Biochemist: What is the target, and where does the binder sit?

Structural biologist: It is a TetR family transcriptional regulator from Actinomycetes. The site is mostly helical, with hydrophobic side chains flanked by acidic residues and arginines.

Biochemist: The target sequence is MVRASELLTQDEVGLLTRALLEWGGPAHCSDQLAVGMGFGGTQDLLDQGRRLRNALREDAPLNAADWARTLLATEIVFVSDLAGSGVEWSTTTGRDDEATIRMLRVIQRKLARTVSRYYGKRPSE

The starting design, a 78-residue minibinder, is QNNKYAEEFILDGSVVALIRSALKDLTPEIAKFLLEHLKRLVKLLEKAGEEDSEEIIEEAKEAIEELEEYIEELEEEQ

Predicted structure:
């Protein structure tokens, strides 16, 4: 279990929490996409997204799966421009796209070891 | 050693990981969504111009090719 304050700056946590908020607002997620992100469907994405957002804000410890789901959800909502909702990421969040991708790369590097246990099993294992 | 491969995996992006783990389970709609996602990711990374992104760009382009082939297979089944 790892707390956000052990790995990330407050601004980096802010990016993650804002991304999770966008899923509960303008972004729309299919059941299949939510399952691919590690949730039990669209409603679970929304429920877990609130739990993860609150845990990040409270600096509560999260396991490797929680970190992996948070990171994937952040990547999808940003890069897909709010899941193709027709409203741009920069418009709803006020965050510049180039600044966001640069911070996302930093976050990915900082989280790599934490999420590696979640992704570390080989297909043949 | 497994940690080294896992770290490279996540540095290539979580969507690439998603595709490699679940390609055959994707509906045509989701496959096309992820294809557009990866194309946009490549454009964002190329515009930002950071040197450490070249490997993730190449991995994303490979995943694009896999998705395009998969989508073509699905369309031929109709």

Structural biologist: All structures and binding effects here come from prediction, not laboratory measurement. Residues are the binder's unless we assign them to the target.

Biochemist: Are isoleucine in place of Val15, threonine in place of Ile30 and methionine in place of Phe33 likely to hurt binding?

Structural biologist: Yes, probably severely. The original residues cover a patch around target Leu33 and Ile76, and the variant has no reliable placement. Disturbing that hydrophobic fit may be responsible.

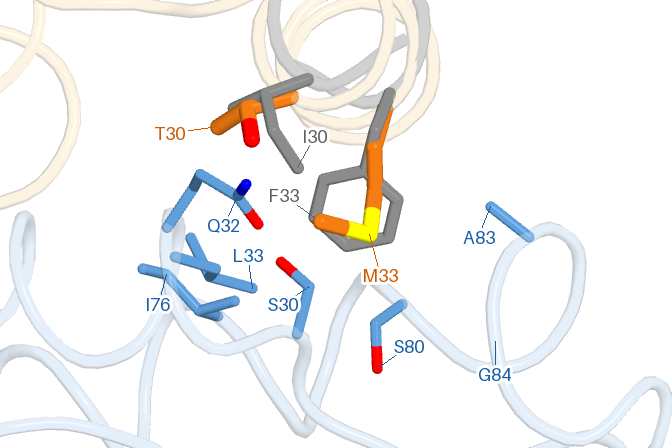
Methionine replacing Phe33 and threonine replacing Ile30, with old side chains gray, new ones orange, and target residues including Leu33 and Ile76 blue. Throughout, dashed lines are the polar contacts of just the one model drawn; the discussion ignores those that don't recur across predictions.

Biochemist: How well does it bind with tryptophan in place of Phe33 and phenylalanine in place of Leu45?

Structural biologist: Probably far less well. Phe33 meets target Leu33 and Ile76, and Leu45 meets target Ile101 and Arg105. Bigger side chains may crowd these spots, but no dependable complex emerges.

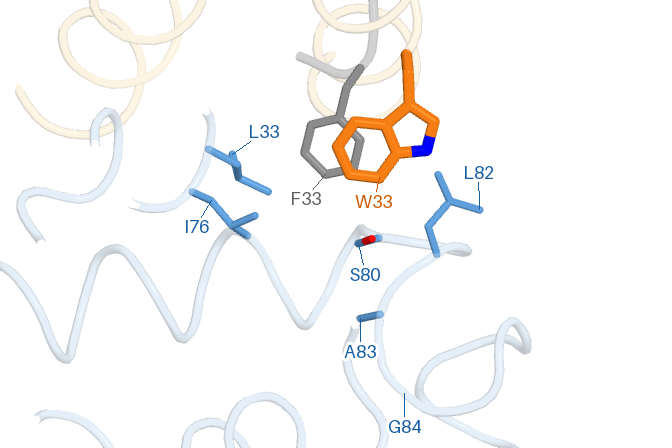
Tryptophan replacing Phe33, with target Leu33, Ile76 and Ser80.

Biochemist: Imagine tyrosine in place of Thr27, methionine in place of Ile30 and tryptophan in place of Glu50. How would affinity compare?

Structural biologist: Predicted affinity is much lower, and the placement uncertain. Tryptophan cannot keep Glu50's salt bridge to target Arg102, which may contribute.

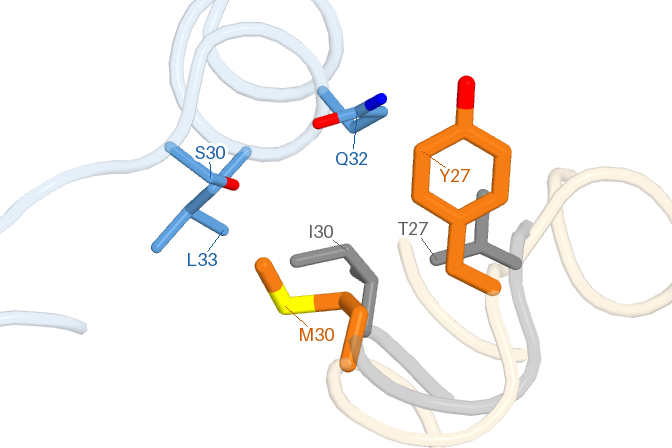
Methionine replacing Ile30 and tyrosine replacing Thr27, with target Gln32 and Leu33.

Biochemist: Glutamine in place of both Ala48 and Glu50: help, hindrance or neither?

Structural biologist: A large predicted hindrance. Ala48's backbone and Glu50's charge both engage target Arg102. Glutamine adds bulk at one and neutralizes the other, perhaps why the variant finds no clear position.

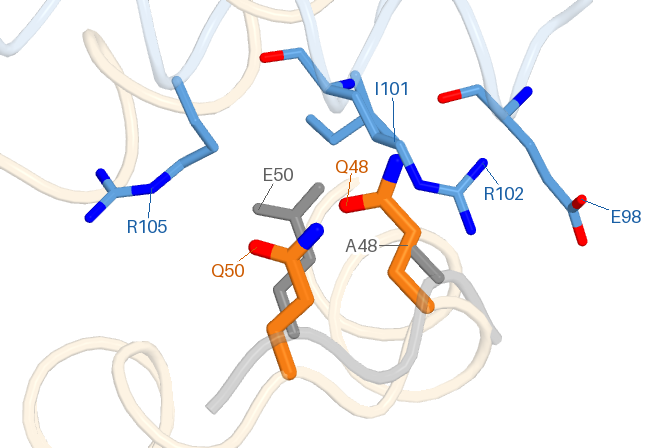
Glutamines replacing Ala48 and Glu50, overlaid on the earlier pose, with target Arg102.

Biochemist: What would you expect from leucine in place of Ser14, glutamine in place of Thr27 and methionine in place of Leu41?

Structural biologist: Probably much weaker binding, with no trustworthy pose. Ser14 hydrogen-bonds to target Glu75, and Leu41 touches target Val79. Losing the serine hydroxyl is one possible cost.

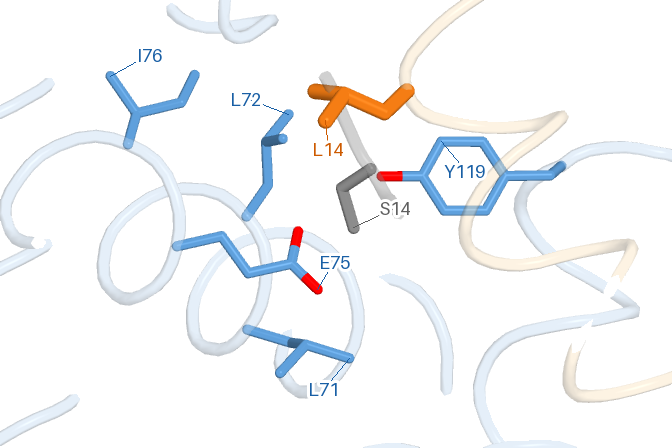
Leucine replacing Ser14, with target Leu72 and Glu75.

Biochemist: Is binding better with threonine in place of Leu26, glutamate in place of Leu45 and glutamine in place of Ala48?

Structural biologist: No, it is predicted to be far worse. The new contacts are uncertain, but a charge may be unwelcome where Leu45 meets target Ile101.

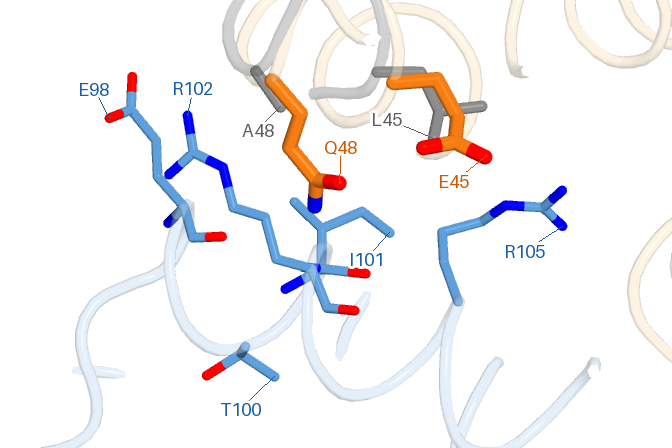
Glutamate replacing Leu45 and glutamine replacing Ala48, overlaid on the earlier pose, with target Ile101 and Arg102.

Biochemist: Would lysine in place of Leu34, asparagine in place of Leu44 and leucine in place of Ala48 hurt?

Structural biologist: Yes, likely a great deal. No convincing complex forms. Asparagine may poorly replace Leu44's hydrophobic contact with target Phe78 and Val79.

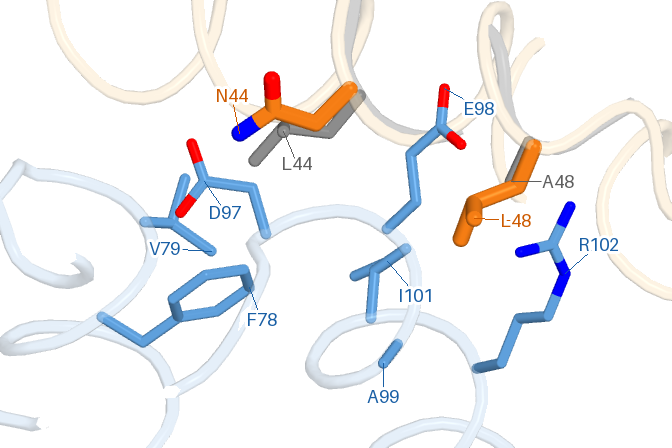
Asparagine replacing Leu44 and leucine replacing Ala48, overlaid on the earlier pose, with target Phe78, Val79 and Arg102.

Biochemist: How is binding with tryptophan in place of Ser14, aspartate in place of His37 and valine in place of Leu44?

Structural biologist: Probably far poorer. The binder sits differently, with tryptophan reaching target Phe78 and Ile101. Whereas His37 rests on target Ile76 and Val79, aspartate approaches target Asp81, where repulsion may outweigh its new hydrogen bonds.

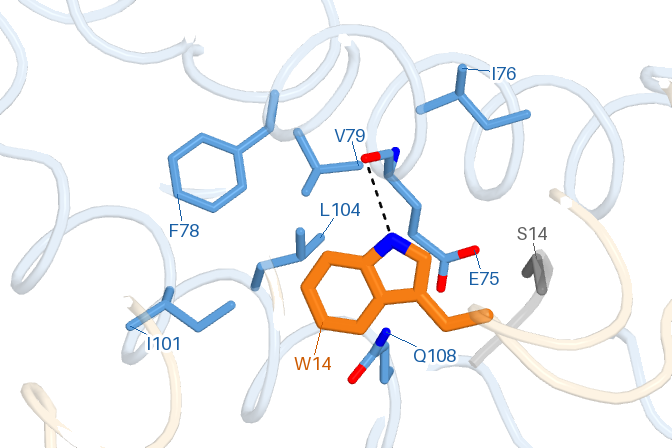
Tryptophan replacing Ser14, with target Glu75, Phe78 and Ile101.

Biochemist: How would affinity compare with asparagine in place of Ser14 and lysine in place of Arg40?

Structural biologist: Much lower, by prediction. Ser14 bonds to target Glu75, and Arg40 bridges target Asp81 and Asp97. Both changes are conservative, and without a credible pose the cause stays unclear.

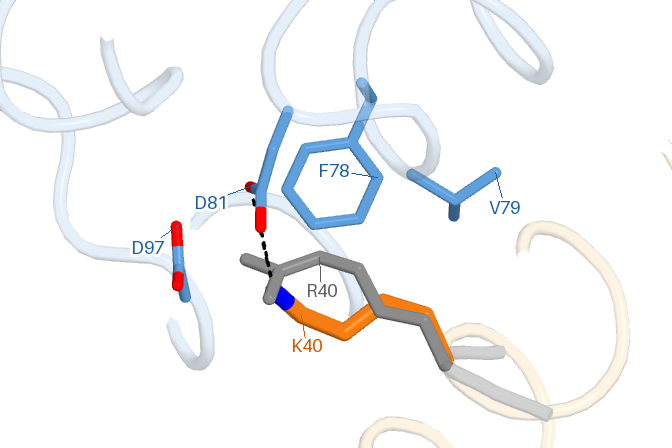
Lysine replacing Arg40, with target Asp81 and Asp97.

Biochemist: Your verdict on lysine in place of Arg40 with aspartate in place of Ser53?

Structural biologist: A major hindrance to modelled binding. Aspartate gains salt bridges to target Arg105 and Arg109, but the binder shifts and lysine loses Arg40's bridges. Asp52 also lets go of target Arg109.

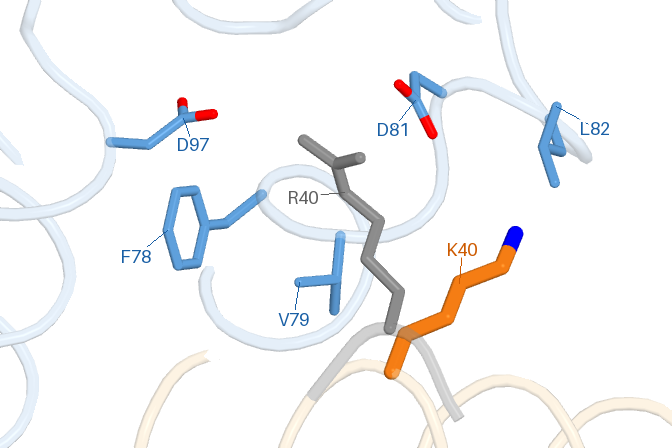
Lysine replacing Arg40, with target Val79 and Asp81.

Biochemist: What should threonine in place of Asn2 and tryptophan in place of Ala48 do to binding?

Structural biologist: Probably weaken it. Tryptophan lies against target Asp97, Glu98 and Ile101, giving up alanine's backbone hydrogen bond to target Arg102. A small residue may fit best here.

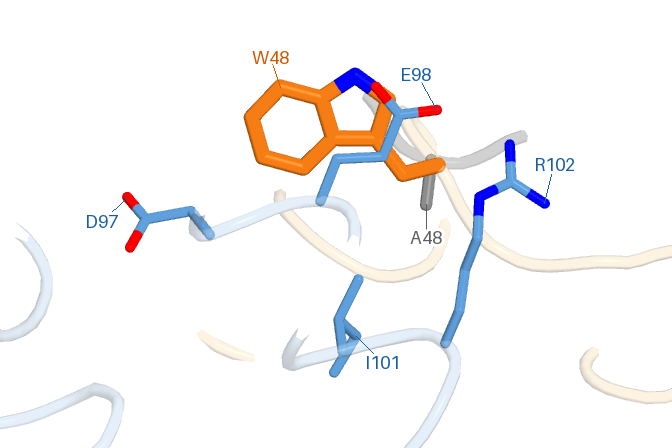
Tryptophan replacing Ala48, with target Glu98 and Arg102.

Biochemist: Is binding better with isoleucine in place of Gly13, methionine in place of Leu18 and alanine in place of Arg40?

Structural biologist: No, it is computed to be about the same, so the start remains the best design so far. Arg40's salt bridges vanish and the binder shifts, while methionine settles against target Gly36 and Leu72, possibly compensating.

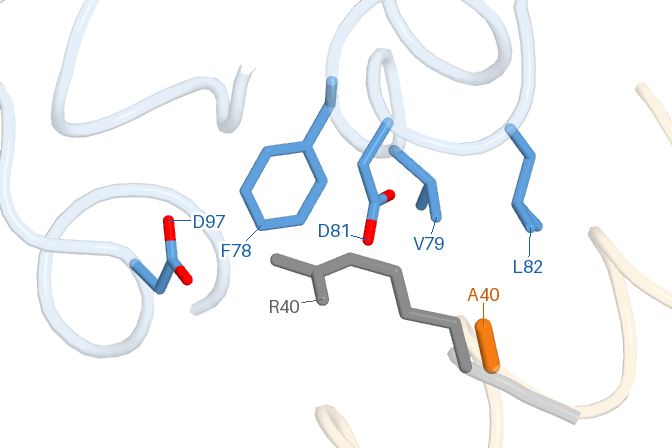
Alanine replacing Arg40, with target Val79 and Asp81.

Biochemist: Are tyrosine in place of Phe9 and lysine in place of Asp25 likely to hurt?

Structural biologist: Yes, probably badly, leaving no clear placement. Phe9 leans on target Tyr119 and Asp25 has no consistent partner, so the contacts explain little.

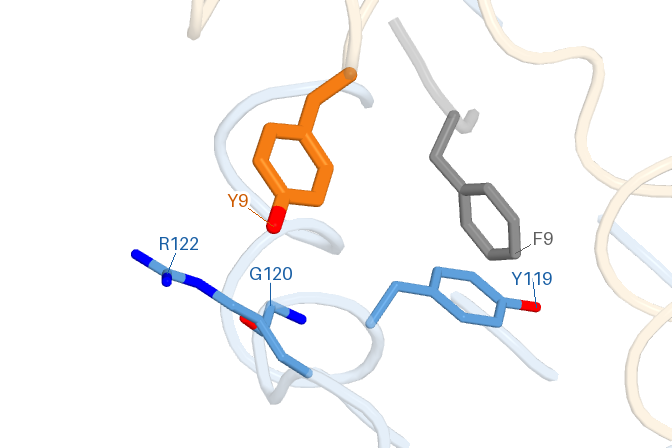
Tyrosine replacing Phe9, overlaid on the earlier pose, with target Tyr119.

Biochemist: How well does it bind with leucine in place of Ile30, lysine in place of Leu44 and glutamate in place of Asp52?

Structural biologist: Probably better, and this becomes the best design so far. Lysine keeps the contact with target Phe78 and Val79 and adds a salt bridge to target Asp97. Its long carbon chain and charged tip seem suited to that boundary, though the other changes may contribute. Leu30 still touches target Leu33, and Glu52 still pairs with target Arg109.

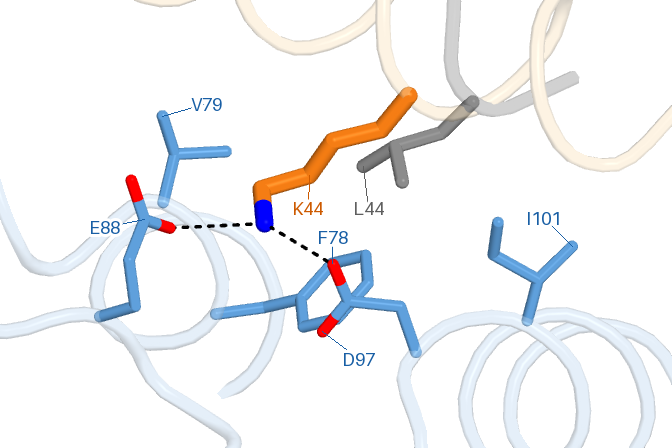
Lysine replacing Leu44, with target Phe78, Val79 and Asp97.

Biochemist: Imagine that design with glutamine in place of Ala6 and leucine in place of Ile10. How does affinity compare?

Structural biologist: It is expected to be lower. Leucine loses Ile10's packing against target Ala112, Val115 and Tyr119, and glutamine only grazes target Ser116, where alanine rests. Shape may matter here.

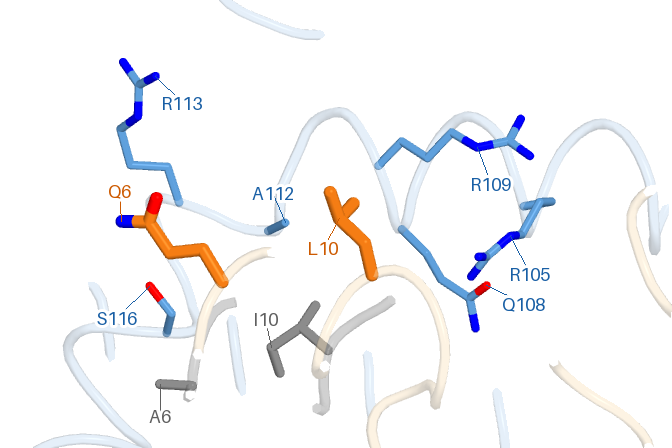
Leucine replacing Ile10 and glutamine replacing Ala6, the old binder overlaid on the new pose, with target Ala112 and Ser116.

Biochemist: Do lysine in place of both Asn2 and Arg40, and aspartate in place of Glu52, help or hinder?

Structural biologist: They hinder predicted binding. The salt bridges to target Asp81 and Arg109 survive. Positions 33 and 40 lose touch with target Leu82, but other contacts form, so the reason is unclear.

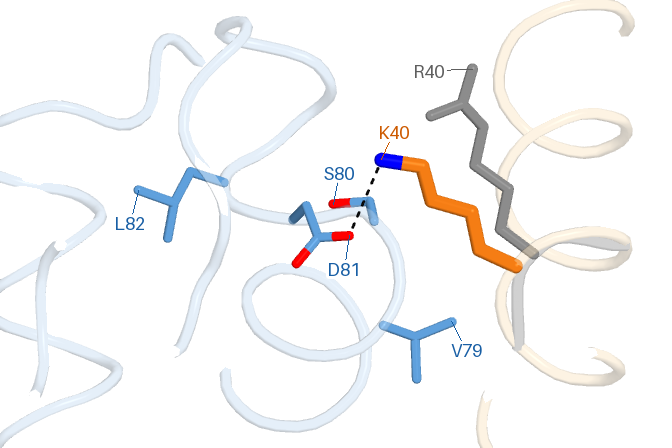
Lysine replacing Arg40, with target Asp81 and Leu82.

Biochemist: What would phenylalanine in place of Leu34 and aspartate in place of Ser53 do to binding?

Structural biologist: Probably strengthen it, and both are kept. Leu34 has no steady partner, whereas phenylalanine reaches target Leu33 and Ile76. Ser53 hardly makes contact, whereas aspartate bridges target Arg105 and Arg109. The binder shifts, and Ser14 loses contacts. Either change could be responsible, and the earlier loss with this aspartate suggests context matters.

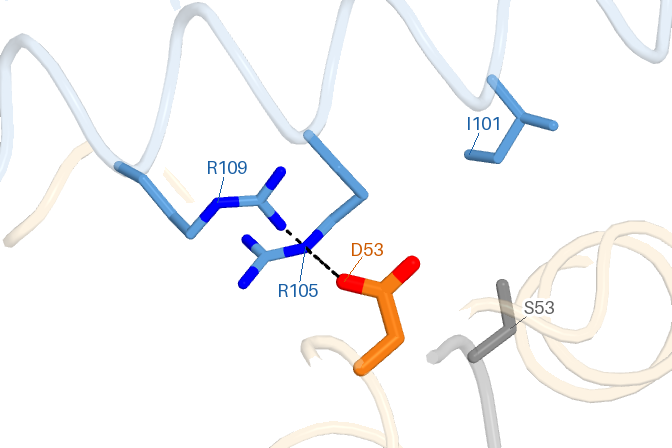
Aspartate replacing Ser53, with target Arg105 and Arg109.

Biochemist: Which design is best overall?

Structural biologist: That one, predicted to bind far better than the start. It carries Leu30, Phe34, Lys44, Glu52 and Asp53: QNNKYAEEFILDGSVVALIRSALKDLTPELAKFFLEHLKRLVKKLEKAGEEEDEEIIEEAKEAIEELEEYIEELEEEQ

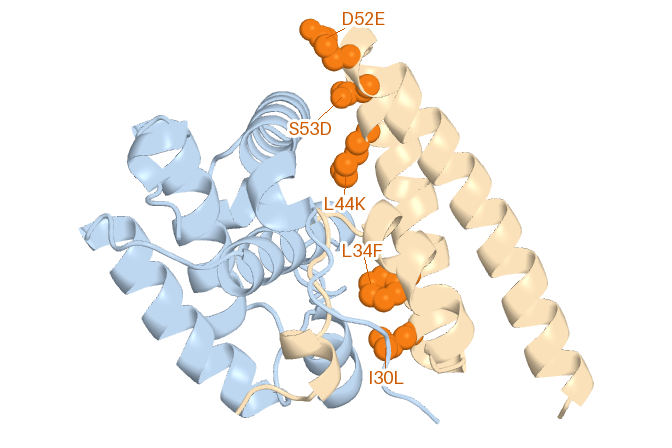
The final complex, target pale blue and binder pale orange, with side chains that differ from the start as orange spheres.

Biochemist: So what does this target want from a binder?

Structural biologist: The predictions favor a hydrophobic face with matching charges around it, though no change is tested alone. Leu30, Phe33 and Phe34 cover the patch at target Leu33 and Ile76, Val15 and His37 engage target Glu75, and Leu41 meets target Val79. Long, positive Arg40 and Lys44 reach target Asp81 and Asp97, while acidic Glu50 and Asp53 answer target Arg102, Arg105 and Arg109.

The predictions also favor keeping Ile10, Ser14 and a small Ala48. They argue against polar replacements at positions 30 and 45, an acid beside target Asp81, and lysine at position 40, although alanine there is tolerated alongside other changes.